# Side-chain changes in a minibinder against a bacterial DUF5666 domain-containing protein

Target, a bacterial DUF5666 domain-containing protein: MCLSAQPKGERATIKGEVVDMWCYLEGGDRGAAKKDCATACAKAGNPIAILDANGNLYVAAGLQDHQPGQKLLVSKMSDEVTVTGTLVKKGGVQMIYVDSVR

Starting minibinder: SSREDVRRALREGPPLFRNGPPVVREIIEEVAESSATTARDARHMFQGHIARAEREGVPERMLEELYAVVAALLLVNLEENRRRAARAAARG

The two are predicted to dock like this:
Amino acid sequence: MCLSAQPKGERATIKGEVVDMWCYLEGGDRGAAKKDCATACAKAGNPIAILDANGNLYVAAGLQDHQPGQKLLVSKMSDEVTVTGTLVKKGGVQMIYVDSVR
Amino acid sequence: SSREDVRRALREGPPLFRNGPPVVREIIEEVAESSATTARDARHMFQGHIARAEREGVPERMLEELYAVVAALLLVNLEENRRRAARAAARG
Repeated sequence: MCLSAQPKGERATIKGEVVDMWCYLEGGDRGAAKKDCATACAKAGNPIAILDANGNLYVAAGLQDHQPGQKLLVSKMSDEVTVTGTLVKKGGVQMIYVDSVR
Repeated sequence: SSREDVRRALREGPPLFRNGPPVVREIIEEVAESSATTARDARHMFQGHIARAEREGVPERMLEELYAVVAALLLVNLEENRRRAARAAARG
């Protein structure tokens, strides 16, 4: 029941660790020791991603008016979460528009 | 490759890409042409594009989605550029 058109993609559930995308890609930053740094970077505007057990990164997004992905995830940096939402996998792009986080 | 993938995403993507200000489309096209091979260079490009979007008045409600799309495209390009460099090295 979203007012705007939904992104094209399929409903999916992804399990993985919440990471700061740039810090993870630049230096492998993840895990509990990096939680405070990742949280500060995400609050400053860095993209949040879900790193699954296979090493895939799914960039988290959300529709601003309903459940923004960063707002749902920023309190959970470095935690392992289960994310449900709309998965977009086209042309190598991997994004998940987040509806809920457990 | 990433250029055709970006054009496909624009045709099939969220309304942001079809209905956003022209600068959104310009940023996505520039990202599709990225030659960045390191995460640091990709991050600098991300920051530059985001600063441009903010400076040119992209509405805040679009910026979160734009940030995610630009980040995802840069990630794809990093992976593709790394593979291309590895293939070139293997061929001598």

All structures and binding effects below were computed, and would need confirmation by experiment.

## Candidate 1: A39Y + R40S + E64M

Set against the starting template, this variant was a weaker predicted binder. Binder Tyr39 still lay against target Leu25 and Glu26, and Ser40 remained peripheral. Binder Met64 gained packing around target Pro68 but lost the glutamate's hydrogen bond to the target's Gly69 backbone. The pose shifted, possibly to accommodate the tyrosine.

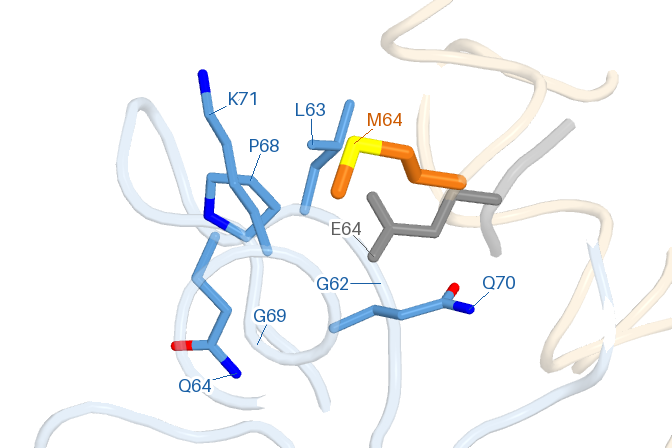
E64M near target Pro68 and Gly69, with the old side chain gray, the new one orange and target residues blue. Throughout, dashed lines are the polar contacts of just the one model drawn; the discussion ignores those that don't recur across predictions.

## Candidate 2: E56A + E64D + R82K

Our model estimated that these changes boosted binding, and the candidate became the template. Binder positions 56 and 82 made no lasting target contact before or after. The shorter Asp64 still touched target Pro68 but lost the hydrogen bond to Gly69, so the contacts did not explain the gain.

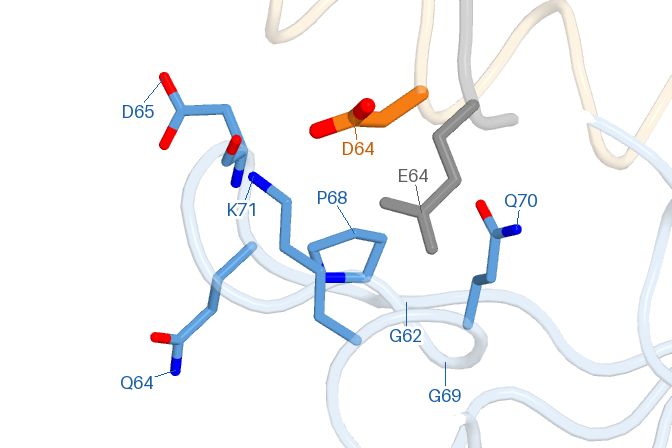
E64D near target Pro68 and Gly69.

## Candidate 3: F46Y

Predicted affinity improved after F46Y, which was carried forward. The ring, on binder helix 4, stayed against target Trp22 and Pro47, while a hydrogen bond formed to the target's Gly45 backbone. The added hydroxyl probably supplied a polar anchor at no cost to aromatic packing.

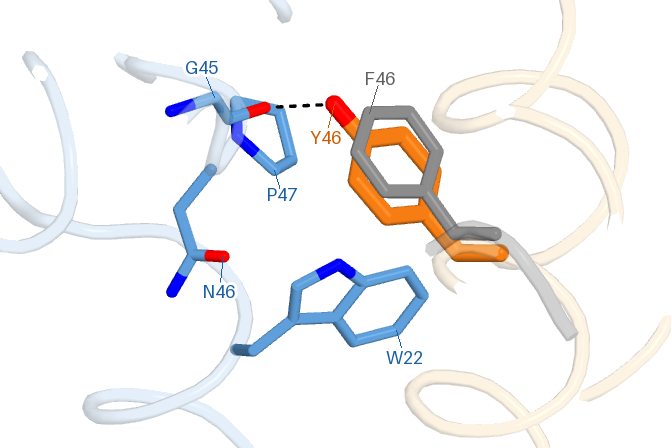
F46Y beside target Trp22, Gly45 and Pro47.

## Candidate 4: Q47Y + A72V + E79Q

Given these changes, the variant was expected to fall short of the template. Binder Tyr47 gained a hydrogen bond to target Asn46, Val72 additionally reached target Val93, and Gln79 grazed the target. However, binder Val69 and Leu75 lost target Met95 and Met21, respectively, suggesting that added bulk disturbed neighbouring packing.

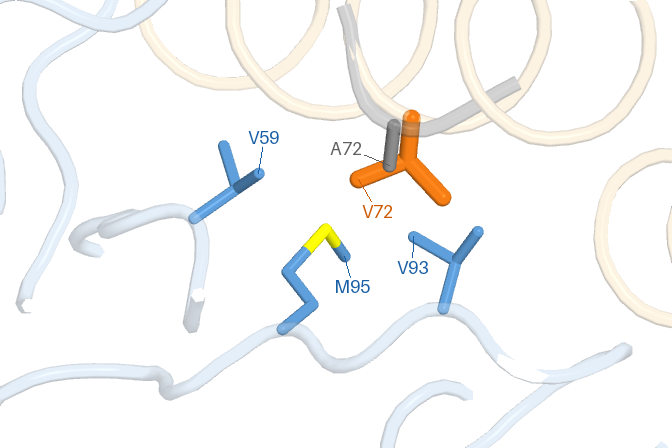
A72V beside target Val59, Val93 and Met95.

## Candidate 5: A9E

A9E was judged neutral for predicted binding and was not kept. On binder helix 1, glutamate rested against target Lys90 as alanine had. Despite the opposite charges, no salt bridge appeared.

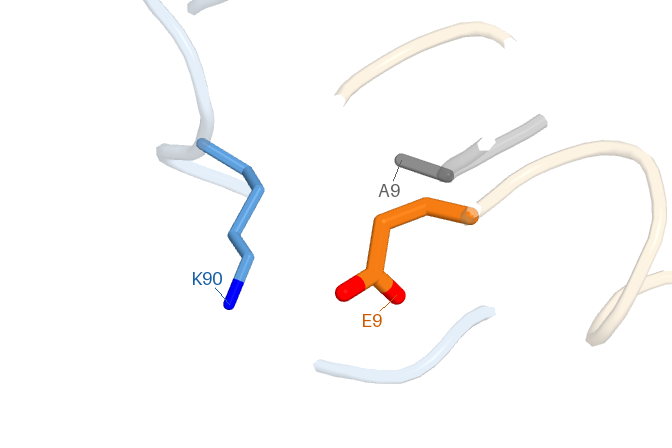
A9E beside target Lys90.

## Candidate 6: R61H + D64A + L74E

This variant was predicted to perform on par with the template, which was retained. Binder positions 61 and 64 had little target contact before or after. Binder Glu74 lay against target Trp22 as leucine had, so a charge seemed tolerable there in this combination.

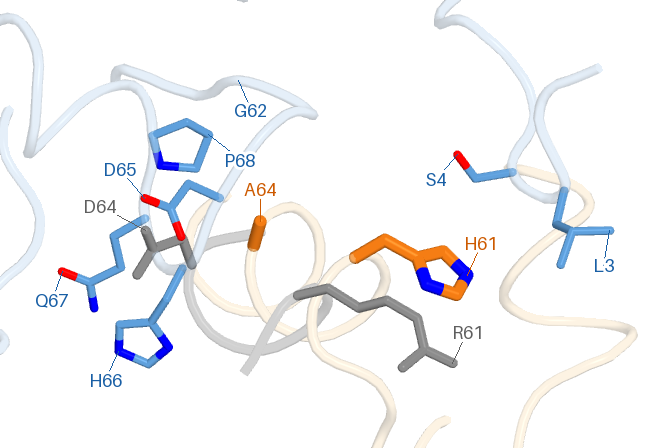
D64A and R61H near target Gly62, His66 and Gln67.

## Candidate 7: A68L

Set against the template, the A68L variant was a much weaker predicted binder. Alanine on binder helix 5 had sat against Ala61 in a target strand. Leucine also reached target Met95 and Tyr97, but the pose shifted and contacts elsewhere were lost. The space was probably too tight for it.

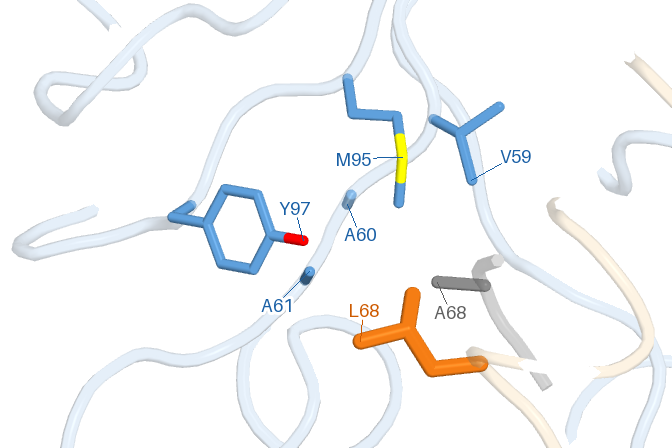
A68L facing target Ala61, Met95 and Tyr97.

## Candidate 8: R43H + A68V + L74D

Our model estimated that these changes greatly diminished binding. Binder His43 replaced arginine's salt bridge to target Glu26 with hydrogen bonds to Glu26 and Asn46. Binder Val68 and Asp74 kept their partners, but the pose moved and binder Glu65 lost target Tyr97. Lost charge and crowding at position 68 were both plausible causes.

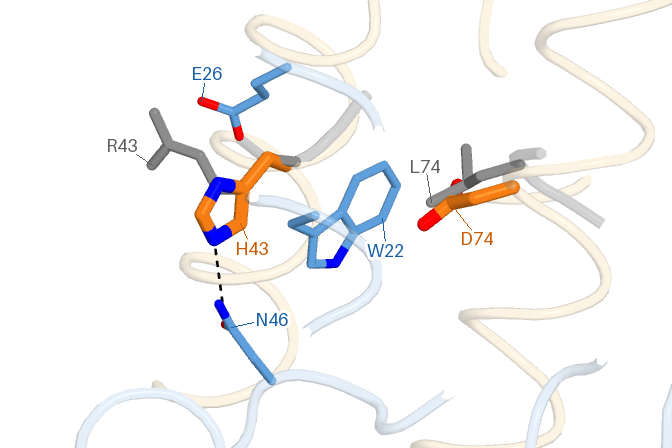
R43H and L74D near target Trp22, Glu26 and Asn46.

## Candidate 9: S1Y + L73F + V76L

Predicted affinity fell sharply after these changes. Binder Tyr1 gained target Lys90, Phe73 lost leucine's faint contact with target Val93, and Leu76 kept Val93 but lost target Gly92. The pose shifted and binder helix 1 lost contacts here, suggesting poor tolerance of the combined bulk.

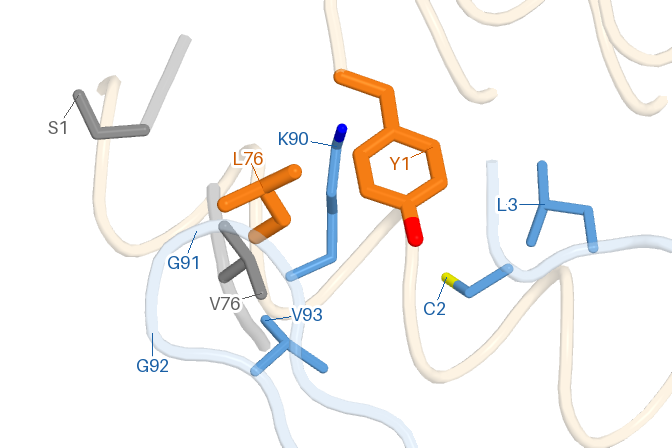
V76L and S1Y near target Lys90, Gly92 and Val93.

## Candidate 10: R40H + E60Q + L73E

The variant was expected to fall far short of the template. Binder His40 gained a hydrogen bond to target Glu26, while Gln60 and Glu73 stayed clear of the target. The pose shifted, separating binder Val69 and Ala72 from target Met95 and Val59, respectively. Lost hydrophobic packing may have outweighed the polar gain.

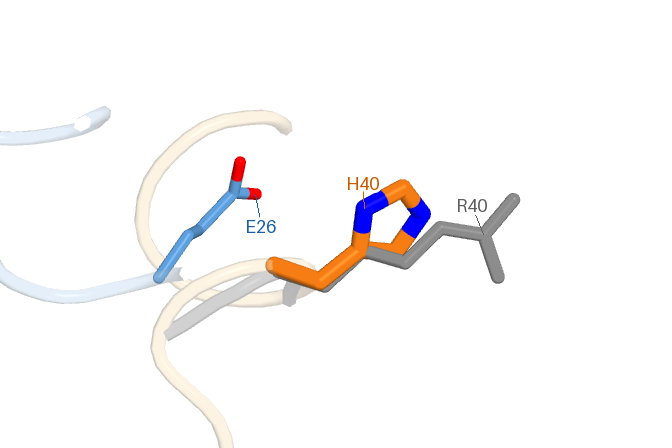
R40H beside target Glu26.

## Candidate 11: A39Q + A42F + L74I

This combination was judged a heavy loss for predicted binding, and no reliable complex emerged. In the template, binder Ala39 had touched target Leu25 and Glu26, and Ala42 and Leu74 had touched target Trp22. Enlarging both alanines may have overfilled this patch.

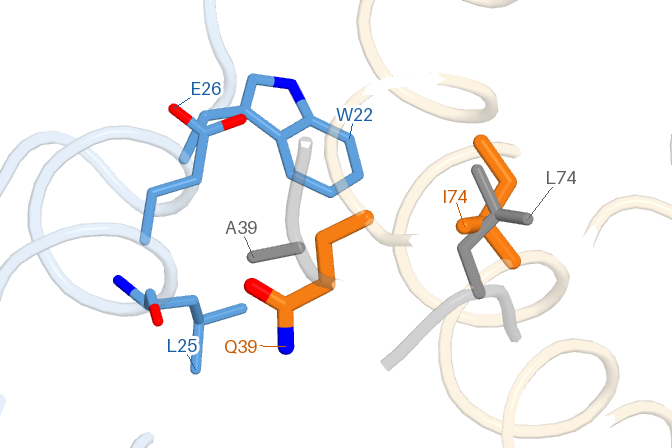
A39Q and L74I near target Trp22, Leu25 and Glu26.

## Candidate 12: A68G

The A68G variant was predicted to perform far worse than the template. Glycine only brushed target Ala61 and Met95, and nearby binder Val69 and Ala72 lost packing. Glycine also tends to destabilize helices. With leucine likewise unfavourable, alanine's methyl group appeared to be the size that fitted.

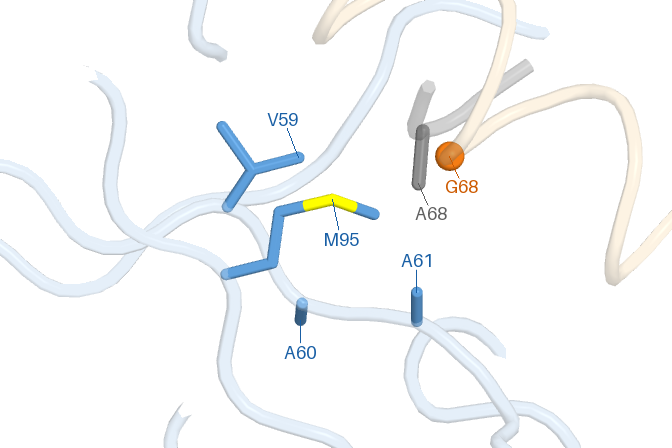
A68G facing target Ala61 and Met95.

## Candidate 13: R43V

Relative to the template, the R43V variant was a much weaker predicted binder. Valine on binder helix 4 still touched target Trp22 and Glu26 but could not form arginine's salt bridge with Glu26. This isolated change suggested that packing could not replace the charge pair.

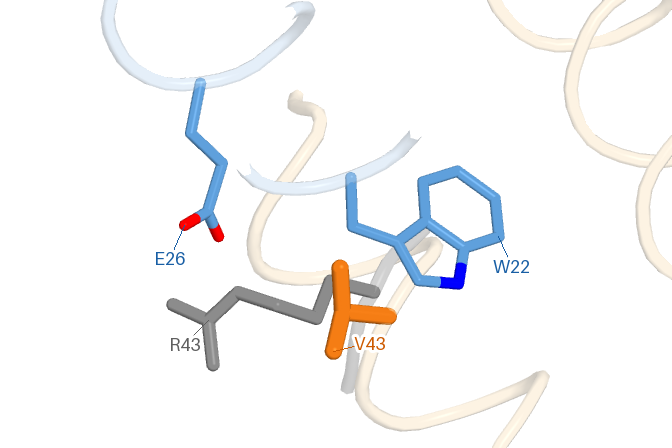
R43V beside target Trp22 and Glu26.

## Candidate 14: A39F

Our model estimated that A39F greatly diminished binding. Phenylalanine kept target Leu25 but lost Glu26, and the pose shifted despite, or along with, new contacts near target Gln70 and Lys71. The ring was probably too large for this spot against the target helix, consistent with Tyr39 in candidate 1.

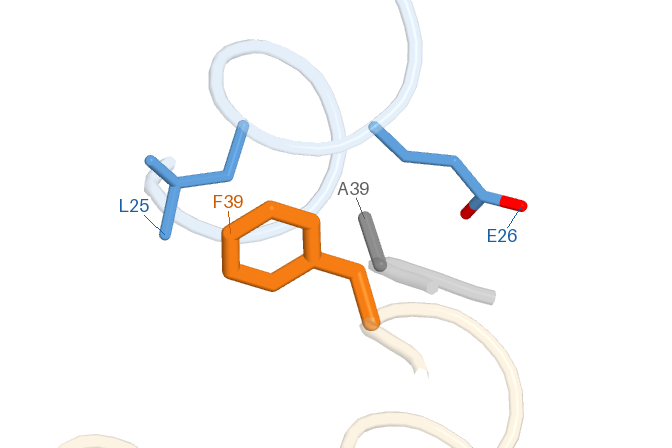
A39F beside target Leu25 and Glu26.

## Candidate 15: R43K + D64L + L75M

Predicted affinity was reduced after these changes. Binder Lys43 preserved the salt bridge but no longer packed against target Glu26. Binder Leu64 gained target Pro68, and Met75 kept leucine's partners, target Met21, Leu25 and Leu57. These modest differences identified no clear cause.

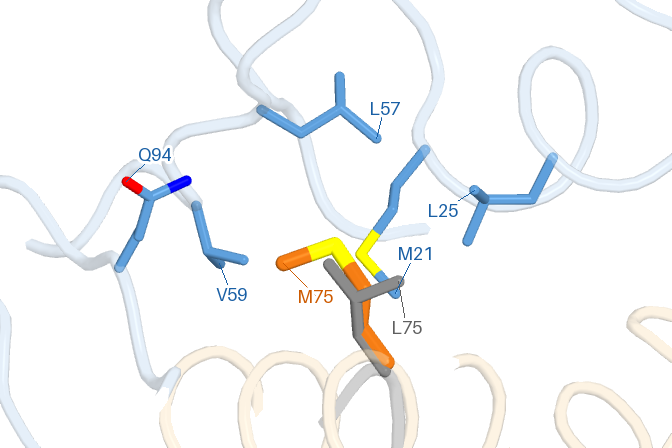
L75M among target Met21, Leu25 and Leu57.

## Candidate 16: R61E + E65M + A72G

The variant was expected to fall far below the template, and its placement on the target was uncertain. Binder Arg61 had been peripheral, but Glu65 had hydrogen-bonded to target Tyr97, and Ala72 had touched target Val59 and Met95. Removing that carboxylate and methyl group may have loosened helix 5.

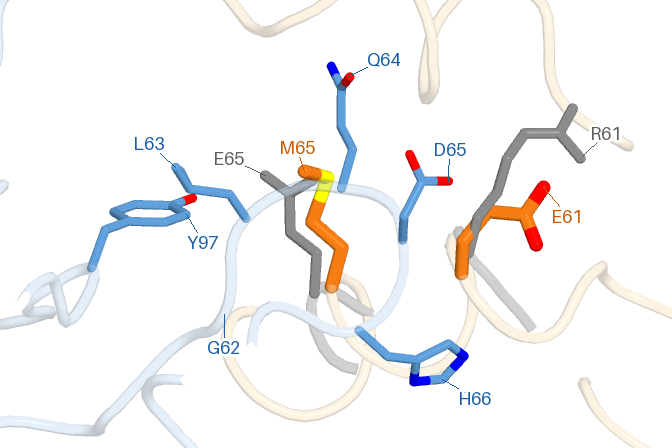
E65M and R61E near target Asp65, His66 and Tyr97, with the variant laid onto the template's pose.

## Candidate 17: A39V + M45Q + Y67R

This combination was judged a gain for predicted binding and became the template. Binder Val39 kept target Leu25 and Glu26 and added Trp22, plausibly filling space without an aromatic ring's bulk. Binder Gln45 stayed off the target, Arg67 grazed target Gly45, and Asp64 gained a hydrogen bond to the target's Gly69 backbone. Some packing was lost elsewhere, and no single change could be credited.

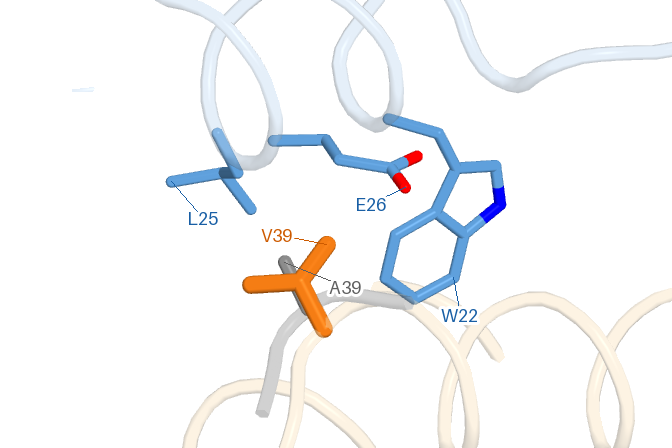
A39V beside target Trp22, Leu25 and Glu26.

## Candidate 18: V39A + A72M + L75I

This variant was predicted to perform far worse than the template. Binder Ala39 gave up target Trp22. Binder Met72 added target Val93 and Ile75 added target Met21, but Val76 lost target Gly92. The reversion, crowding along helix 5, or both may have been responsible.

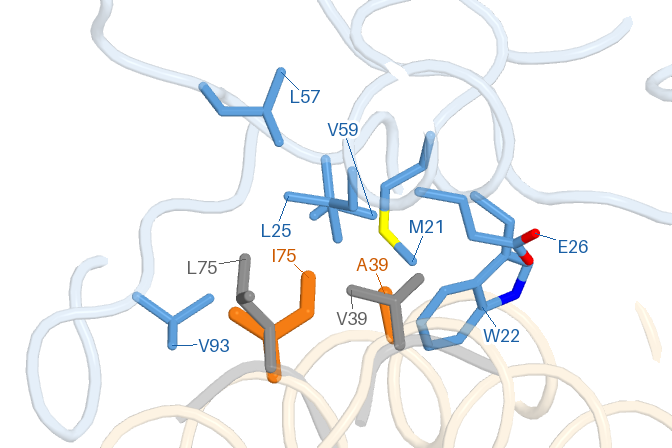
V39A and L75I near target Met21, Trp22 and Leu25.

## Candidate 19: L16E

Set against the template, the L16E variant was a weaker predicted binder. Leucine on binder helix 2 had made no lasting target contact. Glutamate reached target Gln64, while binder Val76 lost target Gly92. The contacts offered little explanation, although leucine may have supported the binder's own fold.

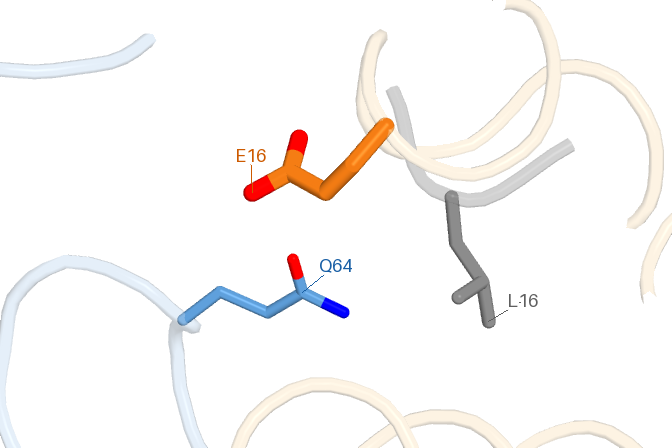
L16E near target Gln64, with the old binder laid onto the new pose.

## Overall design and target preferences

Candidate 17 was the best design, with a confidently modelled interface and far better predicted binding than the start. It carried A39V + M45Q + F46Y + E56A + E64D + Y67R + R82K.

Final sequence: SSREDVRRALREGPPLFRNGPPVVREIIEEVAESSATTVRDARHQYQGHIARAERAGVPERMLDELRAVVAALLLVNLEENKRRAARAAARG

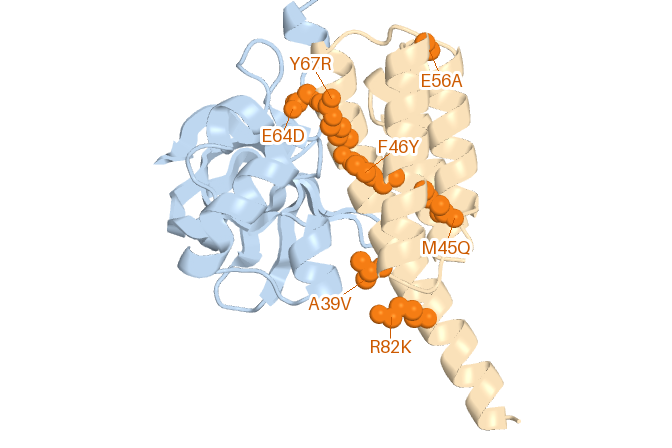
The final complex, with the target pale blue, the binder pale orange and side chains that differ from the start as orange spheres.

The predictions favoured an interface carried by binder helices 4 and 5. On helix 4, they favoured Tyr46 for aromatic packing on target Trp22 and Pro47 plus a backbone hydrogen bond, and Arg43 for its salt bridge to target Glu26. Compact side chains suited positions 39 and 42, with valine at 39 supported only in combination.

On helix 5, the predictions favoured alanine at position 68, opposite target Ala61. The best design also kept Ala71, Ala72, Val69, Leu74, Leu75 and Val76 against the target's hydrophobic surface, with Asp64 bonding to the target backbone and Glu65 to target Tyr97. These preferences were less certain, as none was tested alone.

The predictions argued against an aromatic ring at binder position 39, losing the positive charge at 43, enlarging or removing the methyl group at 68, and glutamate at 16. New contacts rarely helped when existing packing was lost.